# Tuning a minibinder against a DsrE family protein

The target is a DsrE family protein from Rhodospirillales: MMRVMGITLADRSFERAHHAFVLAAGALALGREVVLFGGGLSVAALCRDWSSLDDVGLDQMFQSRGVAGFETLRSAIFELGGEVLACEAGMKASGLTQADLCPSVRICGVTTFLERTIDAQILSL

The starting design is a minibinder of 74 residues: MLKLSPLLFVIFSLGNLKTIDRMLRSKKFRKIVRKHLRKHYGIVVPEEGAREQLRKILHEMYREYKREERERNQ

Here is the predicted structure of the unmutated complex.
């Protein structure tokens, strides 16, 4: 059994969220189980409309250079069965509800993430 | 050349022939890719013997992807 990879985010950075998705997609593609937790204001990266992230214009630049875009990475993560969690406190702080999130994303508290990632490899971005 | 699905694009851009072969060891991954090939390309790969058929198809697609990537960067 390969170790679970737990990935956390905390801010509105497009770049950090994009890189977290690269790591998640890569780990899933190698057959690892992934739990991705959007803490704090990073819940914005888990919304259907992610335009509130900082520096979102980089997405078009990345794609023009052959780097997978934000939506492309998220689509792969969901399809490969990545578990994606949005911090309940972060949702409240951002004034967001379940309707704002991508359909597969579940709202939970940080203790759910910590419980799911006991003994996991943890990456904090 | 056919457009890559979002999933295949991510797999090819982050990986290589070796990682594709490793992923094909997984029955779950083979089911996902069979569904995508049917949906996006009309290619039907039966479950029996799927690993080898998928390997041939994905390797050909990957090589074409890398060829196009090199040409785009010239």
């Amino acid at each position: 059994m390969m170790r679970v990879m737990g990935i956390t985010l905390a801010d509105r950075s497009f770049e950090r969220a994009h890189h977290a998705f690269v790591l998640a997609a890569g780990a899933l593609a190698l057959g690892r189980e992934v739990v991705l937790f959007g803490g704090g204001l990073s819940v914005a990266a888990l919304c259907r409309d992610w335009s509130s992230l900082d520096d979102v214009g980089l997405d078009q630049m990345f794609q023009s250079r052959g780097v997978a875009g934000f939506e492309t990475l998220r689509s792969a993560i969901f399809e490969l069965g990545g578990e994606v969690l949005a911090c309940e406190a972060g949702m409240k702080a951002s004034g967001l509800t379940q309707a704002d999130l991508c359909p597969s994303v579940r709202i939970c508290g940080v203790t759910t993430f910590l419980e799911r990632t006991i003994d996991a490899q943890i990456l904090s971005l | 050349m056919l457009k890559l699905s979002p999933l295949l694009f991510v797999i090819f851009s982050l990986g290589n022939l070796k990682t594709i072969d490793r992923m094909l060891r997984s029955k779950k991954f083979r089911k996902i890719v069979r569904k995508h090939l049917r949906k996006h390309y009309g290619i039907v790969v039966p479950e029996e013997g799927a690993r080898e058929q998928l390997r041939k198809i994905l390797h050909e697609m990957y090589r074409e992807y890398k060829r196009e990537e090199r040409e785009r960067n010239q």

The site is mostly helical and nonpolar. Small target alanines (A25, A29, A68, A76) lie among leucines (L30, L73, L80), with polar groups supplied by T72, S75 and the acidic E79. The binder meets this surface with its first three helices.

All structures and outcomes here are computed rather than measured, so they may be mistaken. Each step changes the running best and is compared with it.

## L to P at position 7 and T to I at position 19

Does this pair of substitutions reduce the binder's affinity? Yes, predicted affinity falls sharply.

Binder L7, in helix 1, rests against target A76, E79 and L80, while binder T19, in helix 2, meets target L30. The variant cannot be placed reliably on the target. Proline may distort the helix as well as remove leucine's packing, but the two substitutions' effects cannot be separated. Neither is kept.

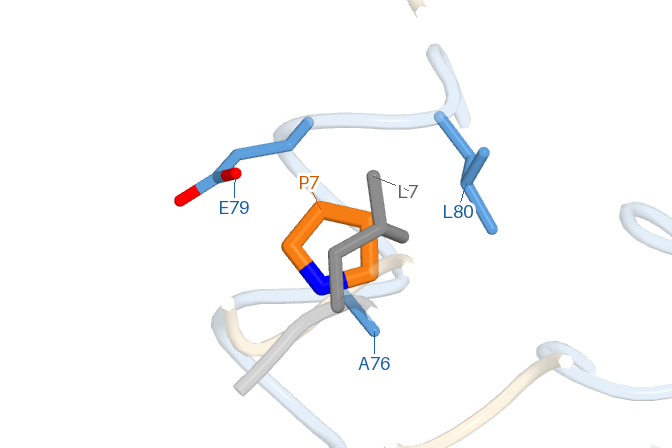
L to P at position 7, with the old side chain in gray, the new one in orange, and target A76, E79 and L80 in blue. The close-ups each come from a single predicted structure, whose polar contacts are dashed; the text counts only contacts that most of the models share.

## L to E at position 14

If L14 became glutamate, would binding suffer? Yes, it is predicted to weaken.

This helix 1 leucine lies against target A25, and the variant has no dependable bound structure. Alanine's methyl group offers a charge nothing to pair with, so the likely problem is the cost of pulling glutamate out of water. Leucine stays.

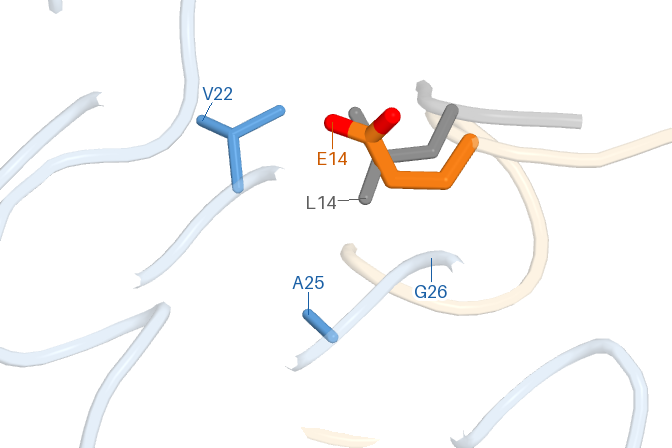
L to E at position 14, beside target V22, A25 and G26.

## V to L at position 10

Does leucine at position 10 raise, lower or preserve binding? It lowers predicted binding severely.

Binder V10, in helix 1, nestles among target T72, L73 and A76. Leucine is also nonpolar but reaches farther, and with it the binder's position becomes uncertain. That suggests a space with little room to spare. Valine is retained.

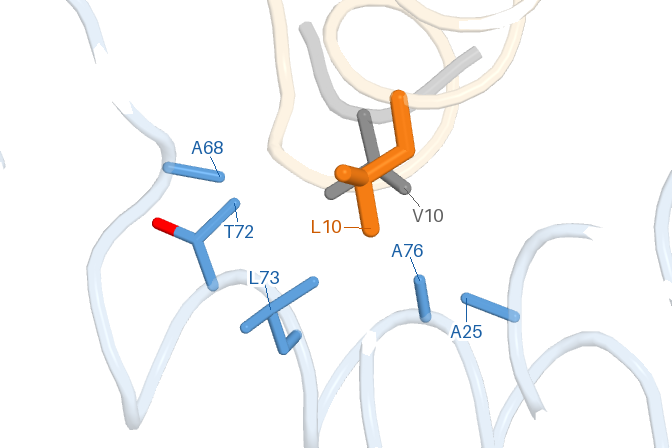
V to L at position 10, among target A25, A68, T72, L73 and A76.

## R to W at position 22

Does tryptophan at position 22 reduce affinity? No, computed affinity seems steady.

The helix 2 arginine only grazes target L30. Tryptophan leans on that leucine and hydrogen bonds to its backbone, yet the added contacts bring no clear benefit. The running best keeps arginine.

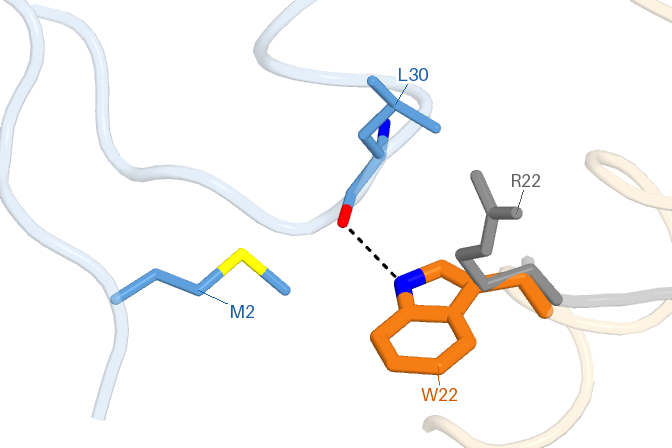
R to W at position 22, near target M2 and L30.

## V to M at position 10

If methionine replaced V10, would binding suffer? Yes, modelled binding weakens.

Valine's fit against target T72, L73 and A76 gives way to a complex too uncertain to interpret. Methionine is flexible, but like leucine it is longer than valine and may crowd this spot. The substitution is dropped.

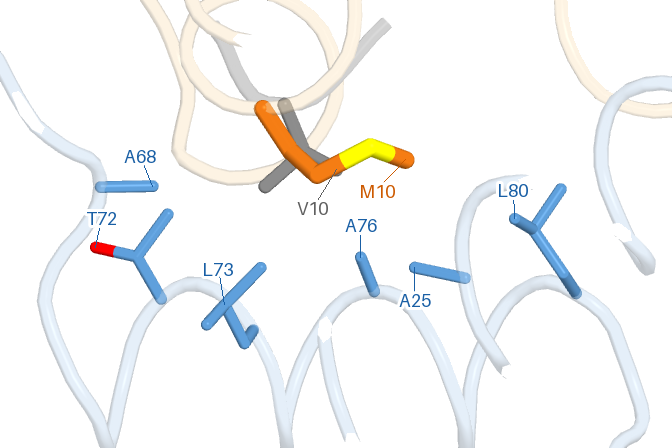
V to M at position 10, with target A25, A68, T72, L73, A76 and L80.

## P to Q at position 6

Does glutamine at position 6 strengthen, weaken or preserve binding? It is predicted to preserve it.

Early in helix 1, the proline brushes target T72 and S75. Glutamine's amide hydrogen bonds to both, and its side chain rests on T72. These bonds may simply replace ones to water, for little net gain. Proline remains.

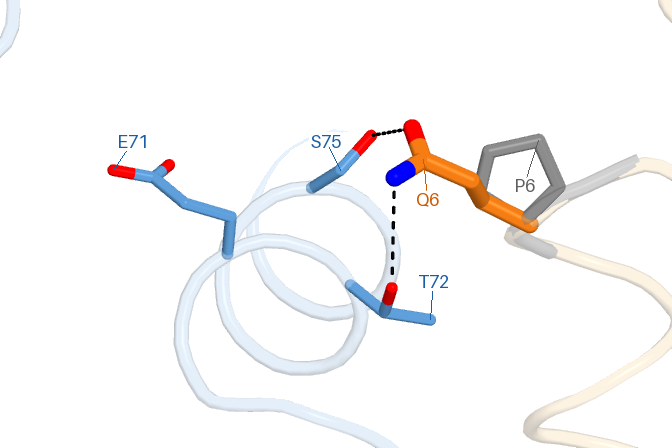
P to Q at position 6, near target E71, T72 and S75.

## T to M at position 19

Does methionine at position 19 cost any affinity? No, predicted affinity is about the same.

Both threonine and methionine reach target L30 from helix 2. A longer nonpolar chain is a reasonable neighbour for leucine, but it finds no additional partner, and the substitution is not carried forward.

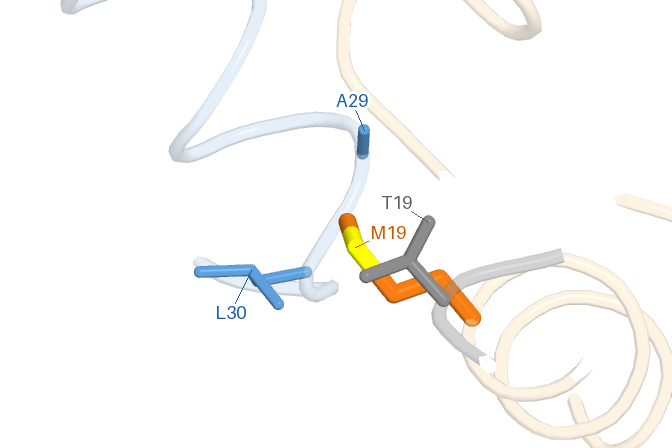
T to M at position 19, beside target A29 and L30.

## I to V at position 32

If I32 were trimmed to valine, would binding suffer? No, it is expected to hold steady.

In helix 3, isoleucine contacts target L80, whereas valine contacts both E79 and L80. Elsewhere, binder F29 gains target A29 while binder L14 loses target A25. The similar, smaller side chain seems to trade one contact for another, and isoleucine stays.

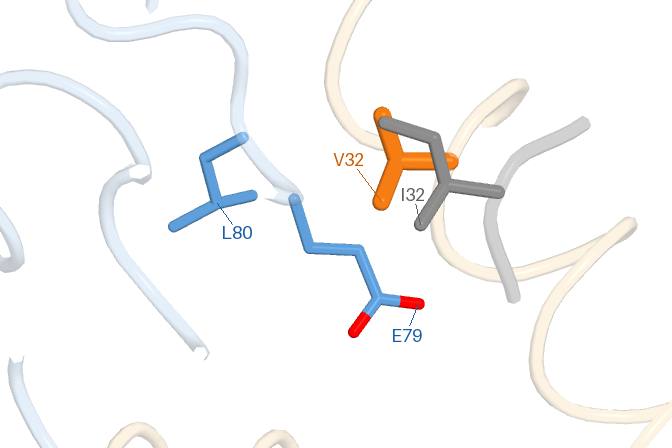
I to V at position 32, against target E79 and L80.

## F to Y at position 9 and S to Q at position 13

Do these two helix 1 substitutions raise, lower or preserve binding? Together they raise predicted binding.

Beforehand, binder F9 rests on target A68, which binder S13 scarcely reaches. Tyrosine keeps that contact, adds target T72 and hydrogen bonds to the backbone of target G66. Glutamine lies along target V67 and A68 and hydrogen bonds to the backbones of G66 and A68.

Loops often leave backbone groups free for such bonds, which may explain the gain, though neither substitution can be credited alone. Both enter the running best.

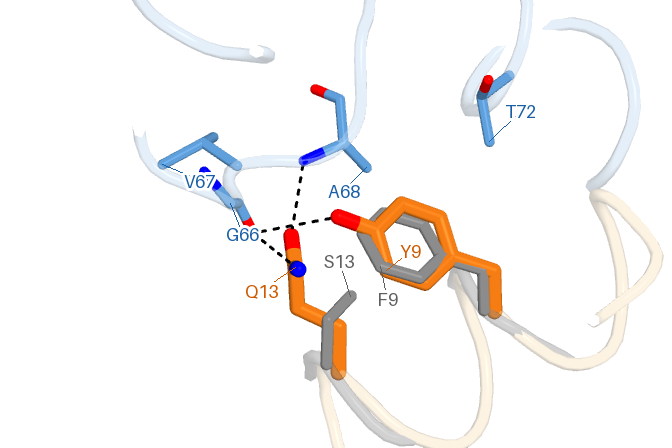
F to Y at position 9 and S to Q at position 13, with target G66, V67, A68 and T72.

## K to R at position 66

Does arginine at binder position 66 reduce affinity? No, modelled affinity hardly moves.

Neither side chain makes a lasting contact with the target from this helix 4 position, and the positive charge is conserved. Lysine is left in place.

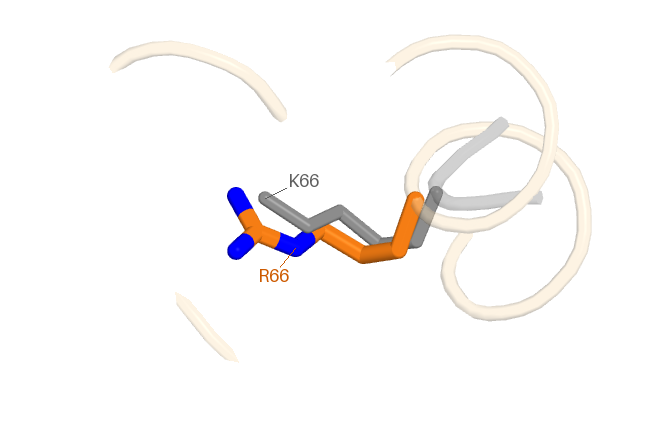
K to R at position 66, with no target residue close enough to draw.

## H to N at position 36

If H36 became asparagine, would binding suffer? No, it is actually predicted to improve.

The helix 3 histidine hydrogen bonds to target E79. Asparagine keeps that bond and also packs against the glutamate, while binder I32 gains contact with target E79 and binder P6 with target T72. A compact donor may let the surfaces settle closer. Asparagine joins the running best.

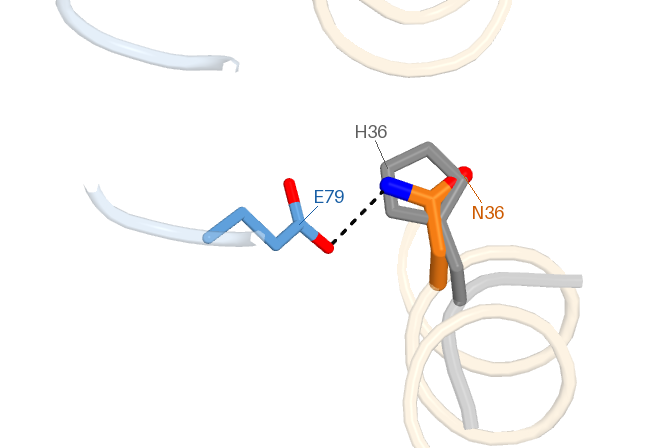
H to N at position 36, facing target E79.

## V to M at position 10, with Y9, Q13 and N36 in place

Does methionine raise, lower or preserve binding in this updated binder? It lowers computed binding by a wide margin.

Methionine keeps target A76 and reaches A25, but gives up valine's contacts with target T72 and L73. Binder I32 also loses target E79. Again the longer chain appears not to fit where valine does, and it is discarded.

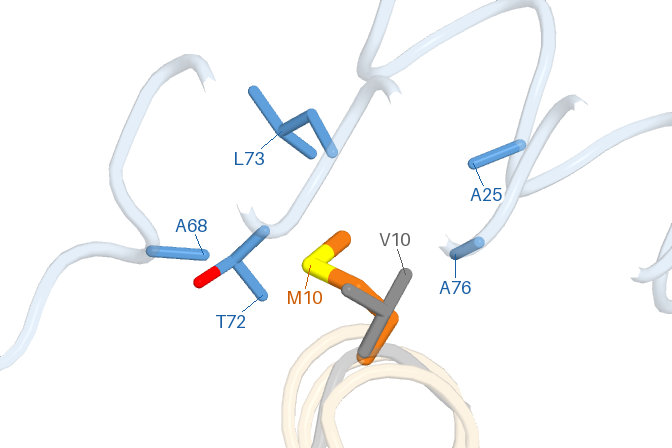
V to M at position 10, among target A25, A68, T72, L73 and A76.

## L to F at position 7

Does phenylalanine at position 7 reduce affinity? Yes, predicted affinity drops steeply.

The ring meets the same target residues as leucine: A76, E79 and L80. The losses lie elsewhere, as binder P6 and Y9 leave target T72 and binder N36 loses its hydrogen bond to target E79. The extra bulk may wedge the surfaces apart. Leucine is kept.

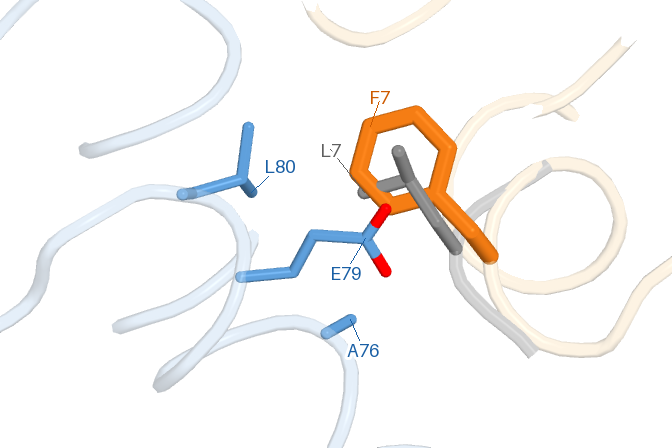
L to F at position 7, against target A76, E79 and L80.

## N to R at position 36

If arginine replaced N36, would binding suffer? Yes, it is expected to suffer badly.

Arginine forms a salt bridge with target E79 in place of asparagine's hydrogen bond and packing. Meanwhile, binder P6 and Y9 both lose target T72. The charges match, but making room for so long a side chain probably shifts the binder. Asparagine stays.

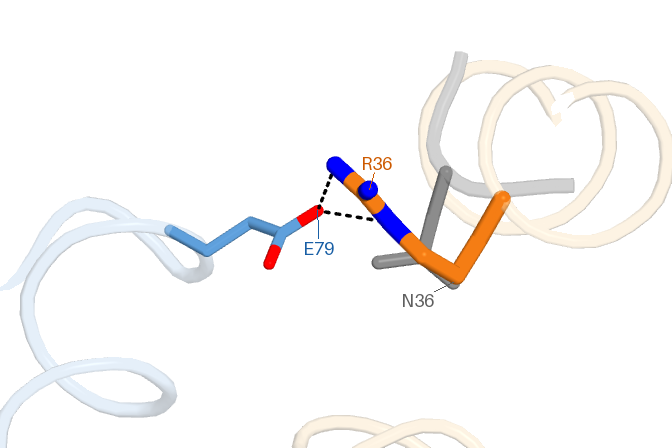
N to R at position 36, facing target E79.

## I to Y at position 32

Does tyrosine at position 32 raise, lower or preserve binding? It lowers modelled binding.

Isoleucine touches target E79 and L80, while tyrosine holds only L80. Binder M23 gains target L30 and binder F29 gains target A29, but binder P6 loses target T72. The large ring may tilt the binder toward one side of the site. It is not adopted.

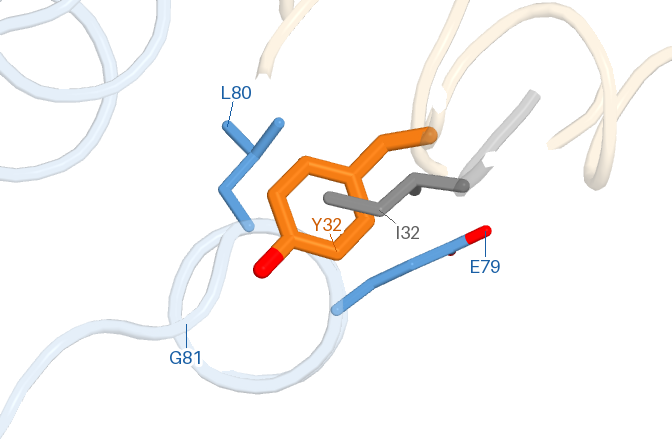
I to Y at position 32, near target E79, L80 and G81.

## F to L at position 29

Does leucine at binder position 29 reduce affinity? No, predicted affinity increases.

The helix 3 phenylalanine presses on target L80, whereas leucine only skims target L28, A29, G31 and L80. Binder L14 picks up target V22, and binder P6 loses target T72. These contacts do not clearly explain the gain. Leucine is carried forward.

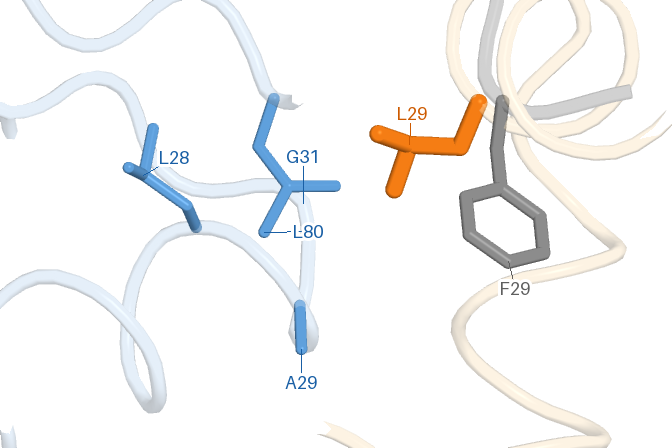
F to L at position 29, with target L28, A29, G31 and L80.

## What this target wants from a binder

The best design overall combines F to Y at position 9, S to Q at position 13, F to L at position 29 and H to N at position 36. It is predicted to bind far better than the start, with a confidently modelled interface.

Its sequence is: MLKLSPLLYVIFQLGNLKTIDRMLRSKKLRKIVRKNLRKHYGIVVPEEGAREQLRKILHEMYREYKREERERNQ

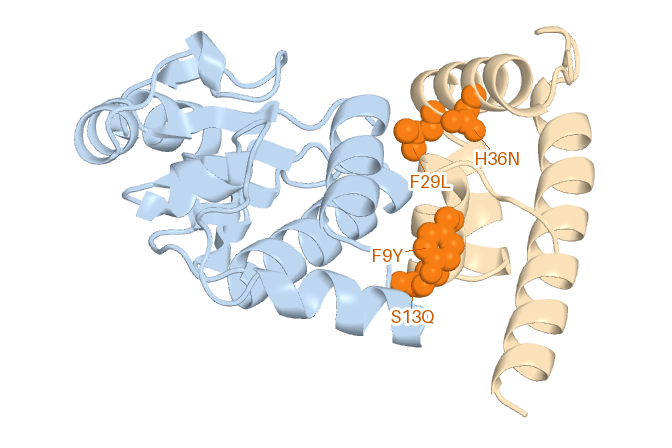
The final complex, with the target in pale blue, the binder in pale orange and the side chains that differ from the start as orange spheres.

The predictions favor closely fitted nonpolar side chains along binder helix 1: L7 against target A76, E79 and L80, V10 among target T72, L73 and A76, and L14 over target V22 and A25. Beside them, they favor the binder's Y9 and Q13 as a pair, hydrogen bonding to the backbone of the target loop from G66 to A68.

In helix 3, the preference is for a compact hydrogen bond donor, N36, facing target E79, with isoleucine or valine at position 32 and leucine over phenylalanine at 29. Helix 2 covers target L30 and A29 with R22 and M23, and tolerates the single substitutions tried at 19 and 22.

The predictions argue against longer chains at binder position 10, the aromatic rings tried at 7 and 32, a negative charge at 14 and arginine at 36. Proline at 7 is suspect, though never tested alone. On this surface, an added hydrogen bond or salt bridge is no guarantee of better predicted binding, and the side chain that carries it also needs to fit.